# An antibody Fv against an actinomycete LtfC/p132/Gp6 beta-sandwich protein

The target is an LtfC/p132/Gp6 beta-sandwich domain-containing protein from Actinomycetes.

Target sequence: MTDIRRPTPTGNLNLPTVGDFTVSYEFSDGSDFPSAAELYFLIGRASGPQTRWDFTINGGVATLKIESEAVAQVKPQTPFWLMLGDLSTSPSTELEILTGRVKKVNANG

Starting Fv, numbered sequentially along each chain: VH: QVQLVQSGAEVKKPGASVKVSCKAFGYDFDFKFIHWVRQAPGQGLEWVGWINPYNGRTNYAQKFQGRVTMTRDTSISTAYMELSRLRSDDTAVYYCARSQSSDQYFNIWGQGTMVTVSS VL: DIQMTQSPSSVSASVGDRVTIACRASESIGYWLNWYQQRPGKAPQLLIYAASILQSGVPSRFSGSGSGTDFTLTINSLQPEDFATYYCQQSKNRTITFGGGTKLEIK

In silico complex, binder last:
Amino acid sequence: MTDIRRPTPTGNLNLPTVGDFTVSYEFSDGSDFPSAAELYFLIGRASGPQTRWDFTINGGVATLKIESEAVAQVKPQTPFWLMLGDLSTSPSTELEILTGRVKKVNANG
Amino acid sequence: QVQLVQSGAEVKKPGASVKVSCKAFGYDFDFKFIHWVRQAPGQGLEWVGWINPYNGRTNYAQKFQGRVTMTRDTSISTAYMELSRLRSDDTAVYYCARSQSSDQYFNIWGQGTMVTVSS
Amino acid sequence: DIQMTQSPSSVSASVGDRVTIACRASESIGYWLNWYQQRPGKAPQLLIYAASILQSGVPSRFSGSGSGTDFTLTINSLQPEDFATYYCQQSKNRTITFGGGTKLEIK
């Protein structure tokens, strides 16, 4: 199978307007992440400065907690990518899992 | 208030070990990497390594591989750096620092711990 | 490892001057470059991250620019508190590298 490409899934990155941002991912079948894996958001236009938010990985669970000051710096409609990397290769391999735009979610609707 | 508070100055002889502590306040210790950076008198900054407090995974600069051990105790929000087989050129101020995220910029620094290695 | 080279190693300047400090990476690091200020006897303090973004509370007379391999820290209208040592640091790789530092001294 060569040169077949599938489009990266799209969605929103929903960030609170006030407060910390916390999210966890795990596989539905209980599988672990690869031992040299990293999972992270890359936020910002590819042609300019970006912010990287790494998940903390332990076995099959990846958890991200971003403090409110850093969350507040991210503007609505900023492009983002959710990236899965494998640091065991040289150069490391990177897979875009999800892409889209930041959406700010108000606490009062 | 977010801060890192380090243990006090140490004087050691060559061949000994030193263990420096770094206690975190005002944030969730488990979710931010702790880096160790040293500075010999009159010299620049030198990265020693990092620890992920969540799972204890570490990454050491090649220069220190085999001599440094980084650990943590999450119940008291404290990171440790132990450097063994000390030499006189290990005399330095040792800082712990926290990155905001994996962007690996250090927005919070401890006050530093002077380690003096002398005969 | 990515090597970071700062120039000049020291500079003498007067209050009110404009000063420019250069930092070069041995390979492209995109925008993944940070700047720190260290006053004598103090821990370093973050000034700029992502090449050009000012840390909260940093005066607007500080600015950063560049991408790829060549980066610049500029201080407009020097103040007495700006006399310190400045370090660049690459944040592309998980192995951290600092520049050698630039000492800014009063003339």
């Amino acid at each position: 199978m060569t040169d077949i490409r599938r489009p990266t899934p799209t969605g929103n990155l929903n960030l609170p307007t006030v407060g910390d941002f916390t999210v966890s991912y795990e596989f539905s079948d209980g599988s672990d992440f690869p031992s040299a894996a990293e999972l992270y958001f890359l936020i910002g236009r590819a042609s300019g400065p970006q912010t990287r938010w790494d998940f903390t990985i332990n076995g099959g669970v990846a958890t991200l907690k971003i403090e409110s000051e850093a969350v507040a710096q991210v503007k609505p409609q900023t492009p983002f990518w959710l990236m899965l990397g494998d640091l065991s290769t040289s150069p490391s391999t990177e897979l875009e899992i999800l892409t889209g735009r930041v959406k700010k979610v108000n606490a009062n609707g | 208030q977010v801060q890192l508070v380090q243990s006090g100055a140490e004087v050691k002889k060559p061949g000994a070990s030193v263990k420096v502590s770094c206690k975190a306040f005002g944030y969730d210790f488990d979710f931010k990497f702790i880096h160790w950076v040293r500075q010999a008198p009159g010299q620049g900054l030198e990265w020693v390594g990092w620890i992920n407090p969540y799972n204890g995974r570490t990454n050491y600069a090649q220069k220190f591989q085999g001599r440094v051990t980084m650990t943590r105790d999450t119940s008291i929000s404290t990171a440790y750096m132990e450097l063994s087989r000390l030499r006189s050129d290990d005399t330095a101020v040792y800082y712990c620092a926290r990155s905001q995220s994996s962007d690996q910029y250090f927005n919070i620094w401890g006050q530093g711990t002077m380690v003096t290695v002398s005969s | 490892d990515i090597q970071m080279t700062q120039s000049p190693s020291s500079v003498s300047a007067s209050v009110g001057d404009r000063v420019t400090i250069a930092c070069r990476a041995s390979e492209s690091i995109g925008y993944w470059l940070n700047w720190y200020q260290q006053r004598p006897g103090k821990a370093p303090q973050l000034l700029i991250y992502a090449a050009s973004i000012l840390q909260s509370g940093v005066p607007s007379r500080f600015s950063g620019s560049g991408s790829g391999t060549d980066f610049t820290l500029t201080i407009n209208s020097l103040q007495p508190e700006d006399f310190a040592t400045y370090y660049c640091q690459q944040s592309k790789n998980r192995t951290i590298t600092f520049g050698g530092g630039t000492k800014l001294e009063i003339k």

Nothing here is measured; the structures and binding effects are all computational predictions.

## The heavy-chain loops and light-chain R94

The first design combines heavy-chain Y54G and D103P. In the starting Fv, our parent, Y54 lies against target T56 and N58, while D103 contacts target T51 and R52 and hydrogen-bonds to the R52 backbone. For this variant, predicted affinity falls sharply. No reliable complex emerges, so any reason is an inference: glycine gives up the ring's packing, and proline removes a polar side chain while constraining CDR-H3.

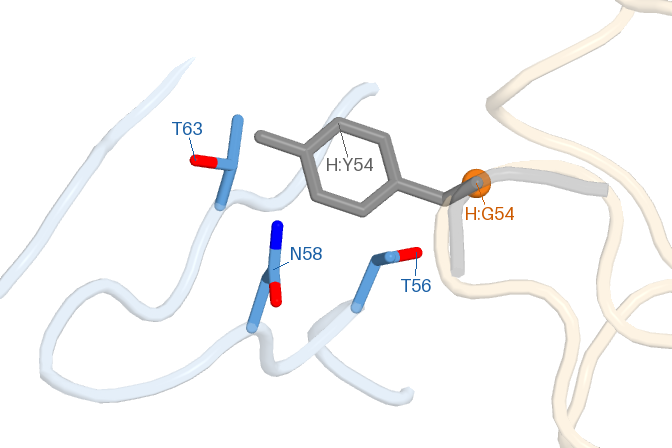
Heavy-chain Y54G on the parent's pose near target T56, N58 and T63, with the old side chain gray, the new residue orange and the target blue. Here and below, any dashes link polar atoms that lie close in one sampled model; the text goes by what most predictions agree on, which may be fewer bonds.

Next come heavy-chain S102N and light-chain R94N. The serine rests on target D54; the arginine forms salt bridges with target E38 and D54, close to the like charge of target R52. According to the prediction, the pair makes the Fv much worse at holding the target. The bound geometry is uncertain, but a neutral asparagine cannot replace those salt bridges.

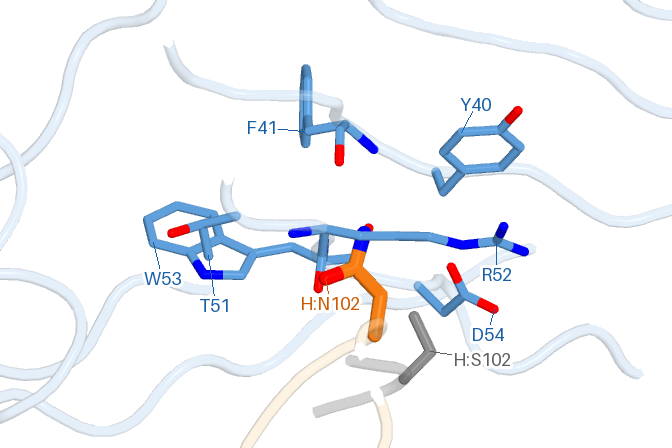
Heavy-chain S102N on the parent's pose, near target R52, W53 and D54.

Heavy-chain R98K and Q100K replace an arginine paired with target E67 and a glutamine touching target A70. This variant is expected to bind far more weakly than the parent, and it has no trustworthy pose. Lysine keeps the charge at 98, so perhaps arginine's reach and shape matter, or the added charge at 100 is unwelcome.

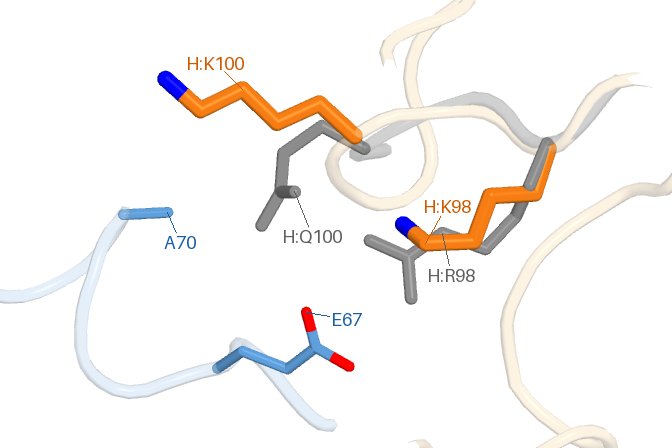
Heavy-chain R98K and Q100K on the parent's pose, with target E67 and A70.

Take light-chain Y31R with R94Y. Y31 hydrogen-bonds to the backbone of target S47 and covers target G48 and P49, while R94 pairs with target E38 and D54. The changes badly hurt modelled binding. With no dependable structure, I can only suspect lost ring packing on the target loop, lost charge pairing, or both.

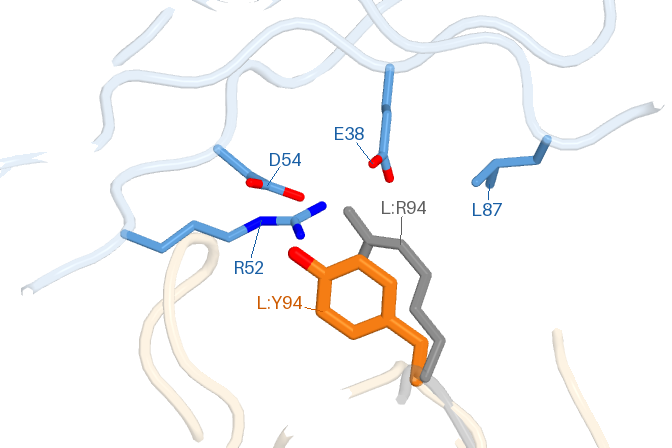
Light-chain R94Y on the parent's pose, among target E38, R52, D54 and L87.

Heavy-chain Q100Y and S102E alter the residues touching target A70 and D54, respectively. Computed affinity drops steeply, and the Fv cannot be placed with confidence. A glutamate beside target D54 would plausibly be repelled, and the tyrosine may be too bulky.

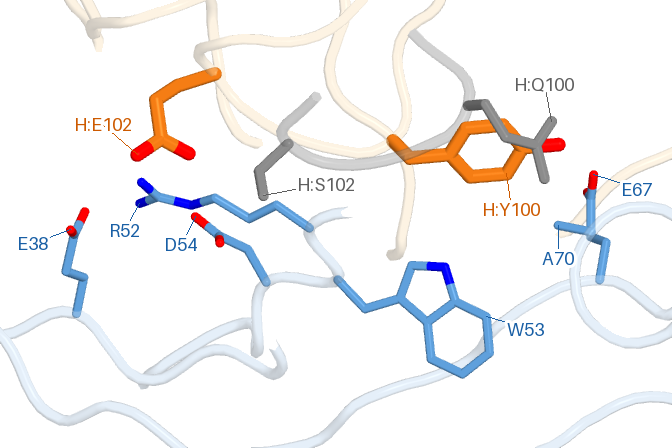
Heavy-chain Q100Y and S102E on the parent's pose, near target R52, D54, E67 and A70.

## Around the target's T56 strand and P49 loop

Heavy-chain Y54G returns, now with light-chain S52E. The tyrosine sits on target T56 and N58, and the serine only grazes target P49. The prediction has this pair holding the target far better, and it becomes the parent.

Heavy-chain G54 hardly reaches the strand, but its neighbours engage: heavy-chain N52 hydrogen-bonds to target T56, N55 packs against that threonine, and R57 bonds to the backbone of target A37. Light-chain E52 settles on target P49, while heavy-chain K32 loses its packing on target E67. Removing the ring may let CDR-H2 approach more closely, though neither change is tested alone. Since Y54G is acceptable here, suspicion in the first design shifts toward heavy-chain D103P.

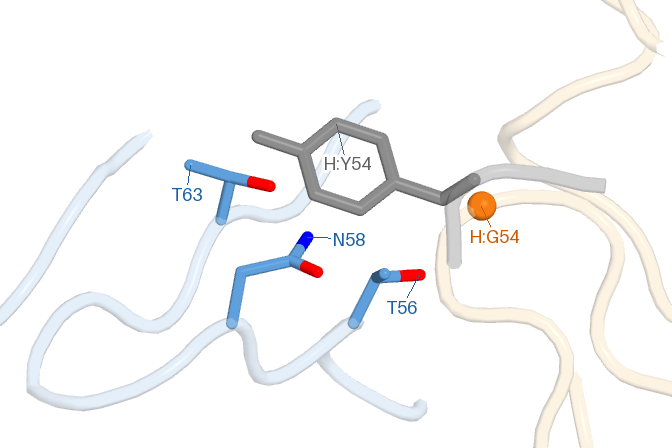
Heavy-chain Y54G beside target T56, N58 and T63.

On this parent, heavy-chain R98H and light-chain Y31P replace the partner of target E67 and the ring over target G48 and P49. The upshot is much weaker predicted binding, without a credible pose. Histidine is short and mostly neutral, probably a poor partner for the glutamate, and proline may distort CDR-L1.

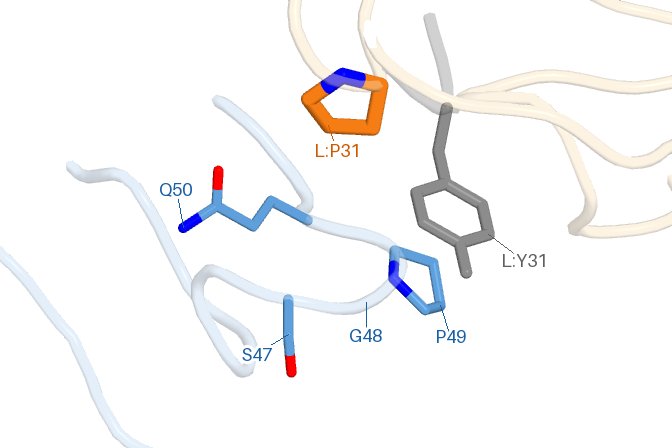
Light-chain Y31P beside target S47, G48, P49 and Q50.

Consider light-chain W32Y and E52T. The tryptophan lies across target L42, Q50 and R52, and the glutamate touches target P49. Together the changes hurt predicted binding. Light-chain Y32 makes a hydrogen bond to target Q50 in place of the broad packing, and T52 has no lasting contact. Heavy-chain K32 gains a salt bridge to target E67, but the new polar contacts apparently do not repay the lost surface.

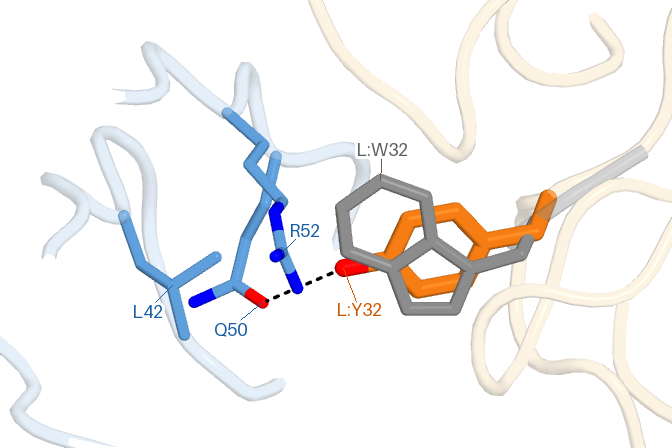
Light-chain W32Y with target L42, Q50 and R52.

Heavy-chain D28Y and Q100R change an aspartate that packs and pairs with target K65, and a glutamine that now just brushes target A70. Predicted affinity falls far below the parent's. There is no reliable pose to inspect, but losing the acid opposite the lysine is a plausible cost, as is a long cation at 100.

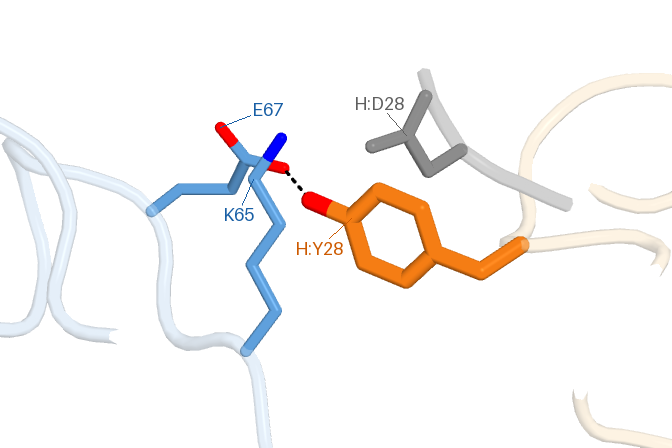
Heavy-chain D28Y near target K65 and E67.

Heavy-chain G54S and light-chain E52A revisit the positions carried forward, where glycine skims target T56 and N58 and glutamate leans on target P49. By the prediction, the Fv becomes much worse at holding the target, and its placement is unresolved. Those modest contacts do not explain so large a loss. CDR-H2 may need glycine's backbone freedom, or alanine may be too short to reach the proline.

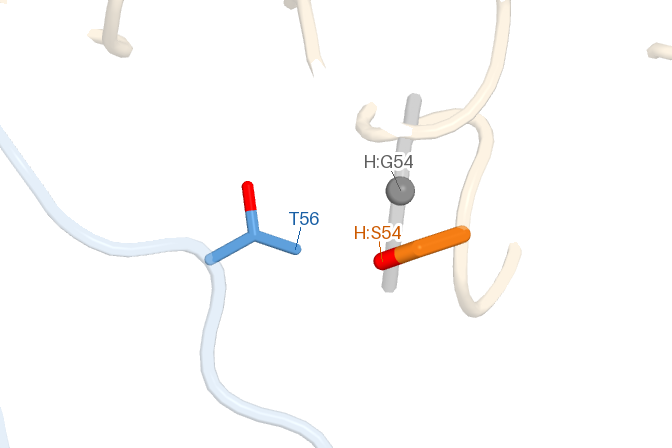
Heavy-chain G54S beside target T56.

Heavy-chain N55S comes with heavy-chain R98I. N55 contacts target T56 and hydrogen-bonds to the target I57 backbone; R98 pairs with target E67. This variant binds far worse in the calculation and gives no convincing complex. Isoleucine cannot form the salt bridge, and serine may fall short of the backbone.

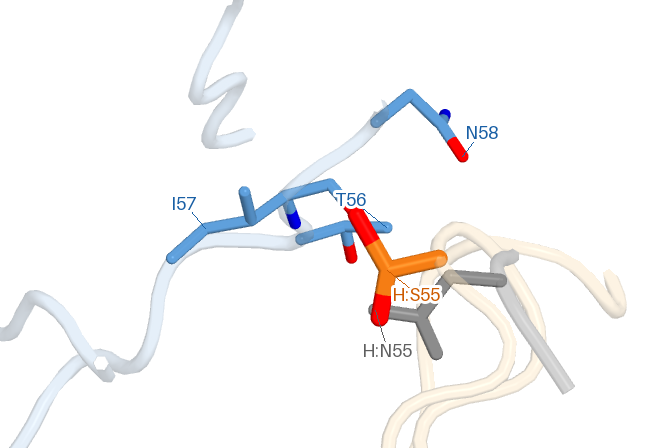
Heavy-chain N55S with target T56, I57 and N58.

Now to heavy-chain N55T and light-chain R94K. The asparagine holds target T56 and I57, while in this parent the arginine bridges target E38 and E94 and lies against target L87. The pair greatly hurts predicted binding, leaving the pose in doubt. Polarity and charge are both preserved, which suggests that shape matters at one or both sites: threonine branches close to the backbone, and lysine lacks arginine's broad, flat head.

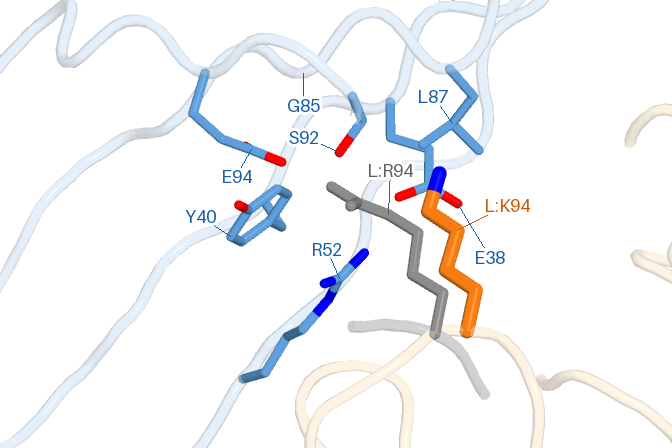
Light-chain R94K on the parent's pose, among target E38, R52, L87 and E94.

## CDR-H3 and CDR-H1 at target R52, D54 and K65

Heavy-chain D103I and Q104G are neighbours in CDR-H3. D103 rests against target R52, and Q104 makes no persistent contact. For this variant, predicted affinity rises, and it becomes the parent.

I103 still packs against target R52, so an acid is apparently unnecessary there. Heavy-chain Q100 gains a main-chain hydrogen bond with the backbone of target D54, heavy-chain F31 reaches target T56, and heavy-chain K32 again touches target E67. Isoleucine may suit the arginine's aliphatic stem, and glycine may let the loop align with the strand, but their contributions cannot be separated.

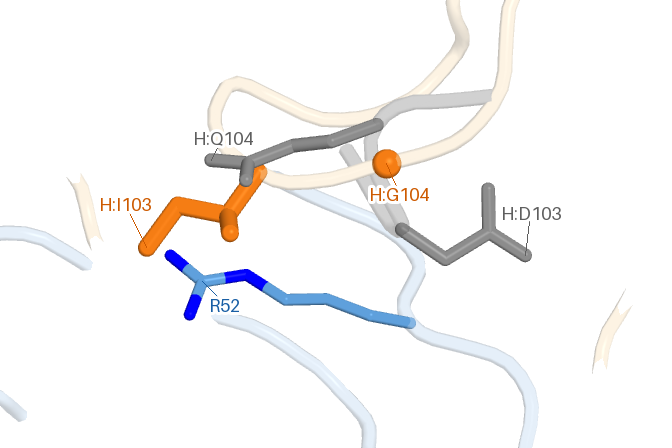
Heavy-chain D103I and Q104G near target R52, with the previous Fv laid onto the new pose.

Heavy-chain F31E and S102G follow. F31 spans target T56, T63 and K65, and S102 now hydrogen-bonds to target R52 and D54. The prediction makes this Fv far worse at holding the target, with no dependable pose. Glutamate probably cannot reproduce the ring's packing, and glycine has no hydroxyl to offer.

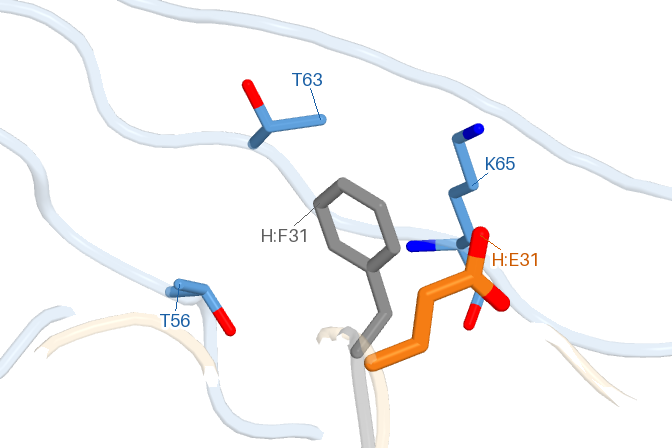
Heavy-chain F31E on the parent's pose, against target T56, T63 and K65.

Heavy-chain K32L and I103R replace a lysine that bonds to the target K65 backbone and touches target E67, and the isoleucine on target R52. This variant is predicted to bind about the same, so the parent stays. L32 scarcely meets the lysine's partners. R103 packs against target R52 despite their like charges and forms a salt bridge with target E38, while light-chain R94 loses its own bridge to that acid. Heavy-chain F31 also leaves target T56. Gains and losses may simply cancel.

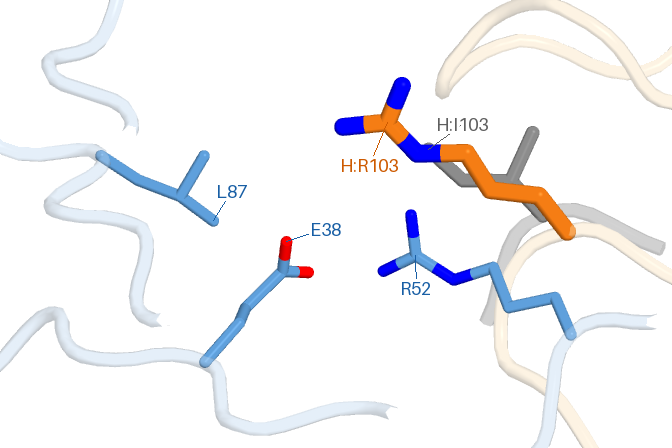
Heavy-chain I103R with target E38, R52 and L87.

## The interface as a whole

The best design carries heavy-chain Y54G, D103I and Q104G with light-chain S52E. Its complex is confidently modelled, and it is predicted to bind far better than the starting Fv.

Final sequence: VH: QVQLVQSGAEVKKPGASVKVSCKAFGYDFDFKFIHWVRQAPGQGLEWVGWINPGNGRTNYAQKFQGRVTMTRDTSISTAYMELSRLRSDDTAVYYCARSQSSIGYFNIWGQGTMVTVSS VL: DIQMTQSPSSVSASVGDRVTIACRASESIGYWLNWYQQRPGKAPQLLIYAAEILQSGVPSRFSGSGSGTDFTLTINSLQPEDFATYYCQQSKNRTITFGGGTKLEIK

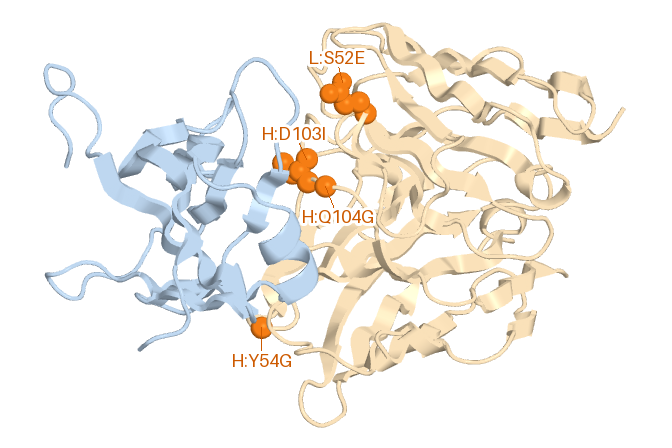
The final complex, with the target pale blue, the Fv pale orange and side chains that differ from the start as orange spheres.

The predictions favor a binder that meets this target's strands with hydrogen bonds. In the heavy chain, that means N52 and N55 beside a glycine at 54, facing target T56 and I57, and Q100, S101 and S102 along target R52 to D54. Isoleucine at heavy-chain 103 with glycine at 104 suits the same stretch; arginine at 103, tried alongside heavy-chain K32L, brings no net gain.

Around that core they favor matched charges: heavy-chain D28 for target K65, heavy-chain R98 for target E67, and light-chain R94 for target E38 and E94. Aromatic rings supply packing, with heavy-chain F31 over target T56, T63 and K65, light-chain W32 over target L42, Q50 and R52, and light-chain Y31 joining E52 at target P49.

The changes all come in pairs, so individual blame is tentative. Still, the predictions argue against replacing heavy-chain R98 or light-chain R94, even with lysine, and against shrinking those rings or shortening light-chain E52. In the heavy chain they also disfavor losing D28, N55 or S102, putting serine at 54, placing a cation or ring at 100, and introducing proline at 103.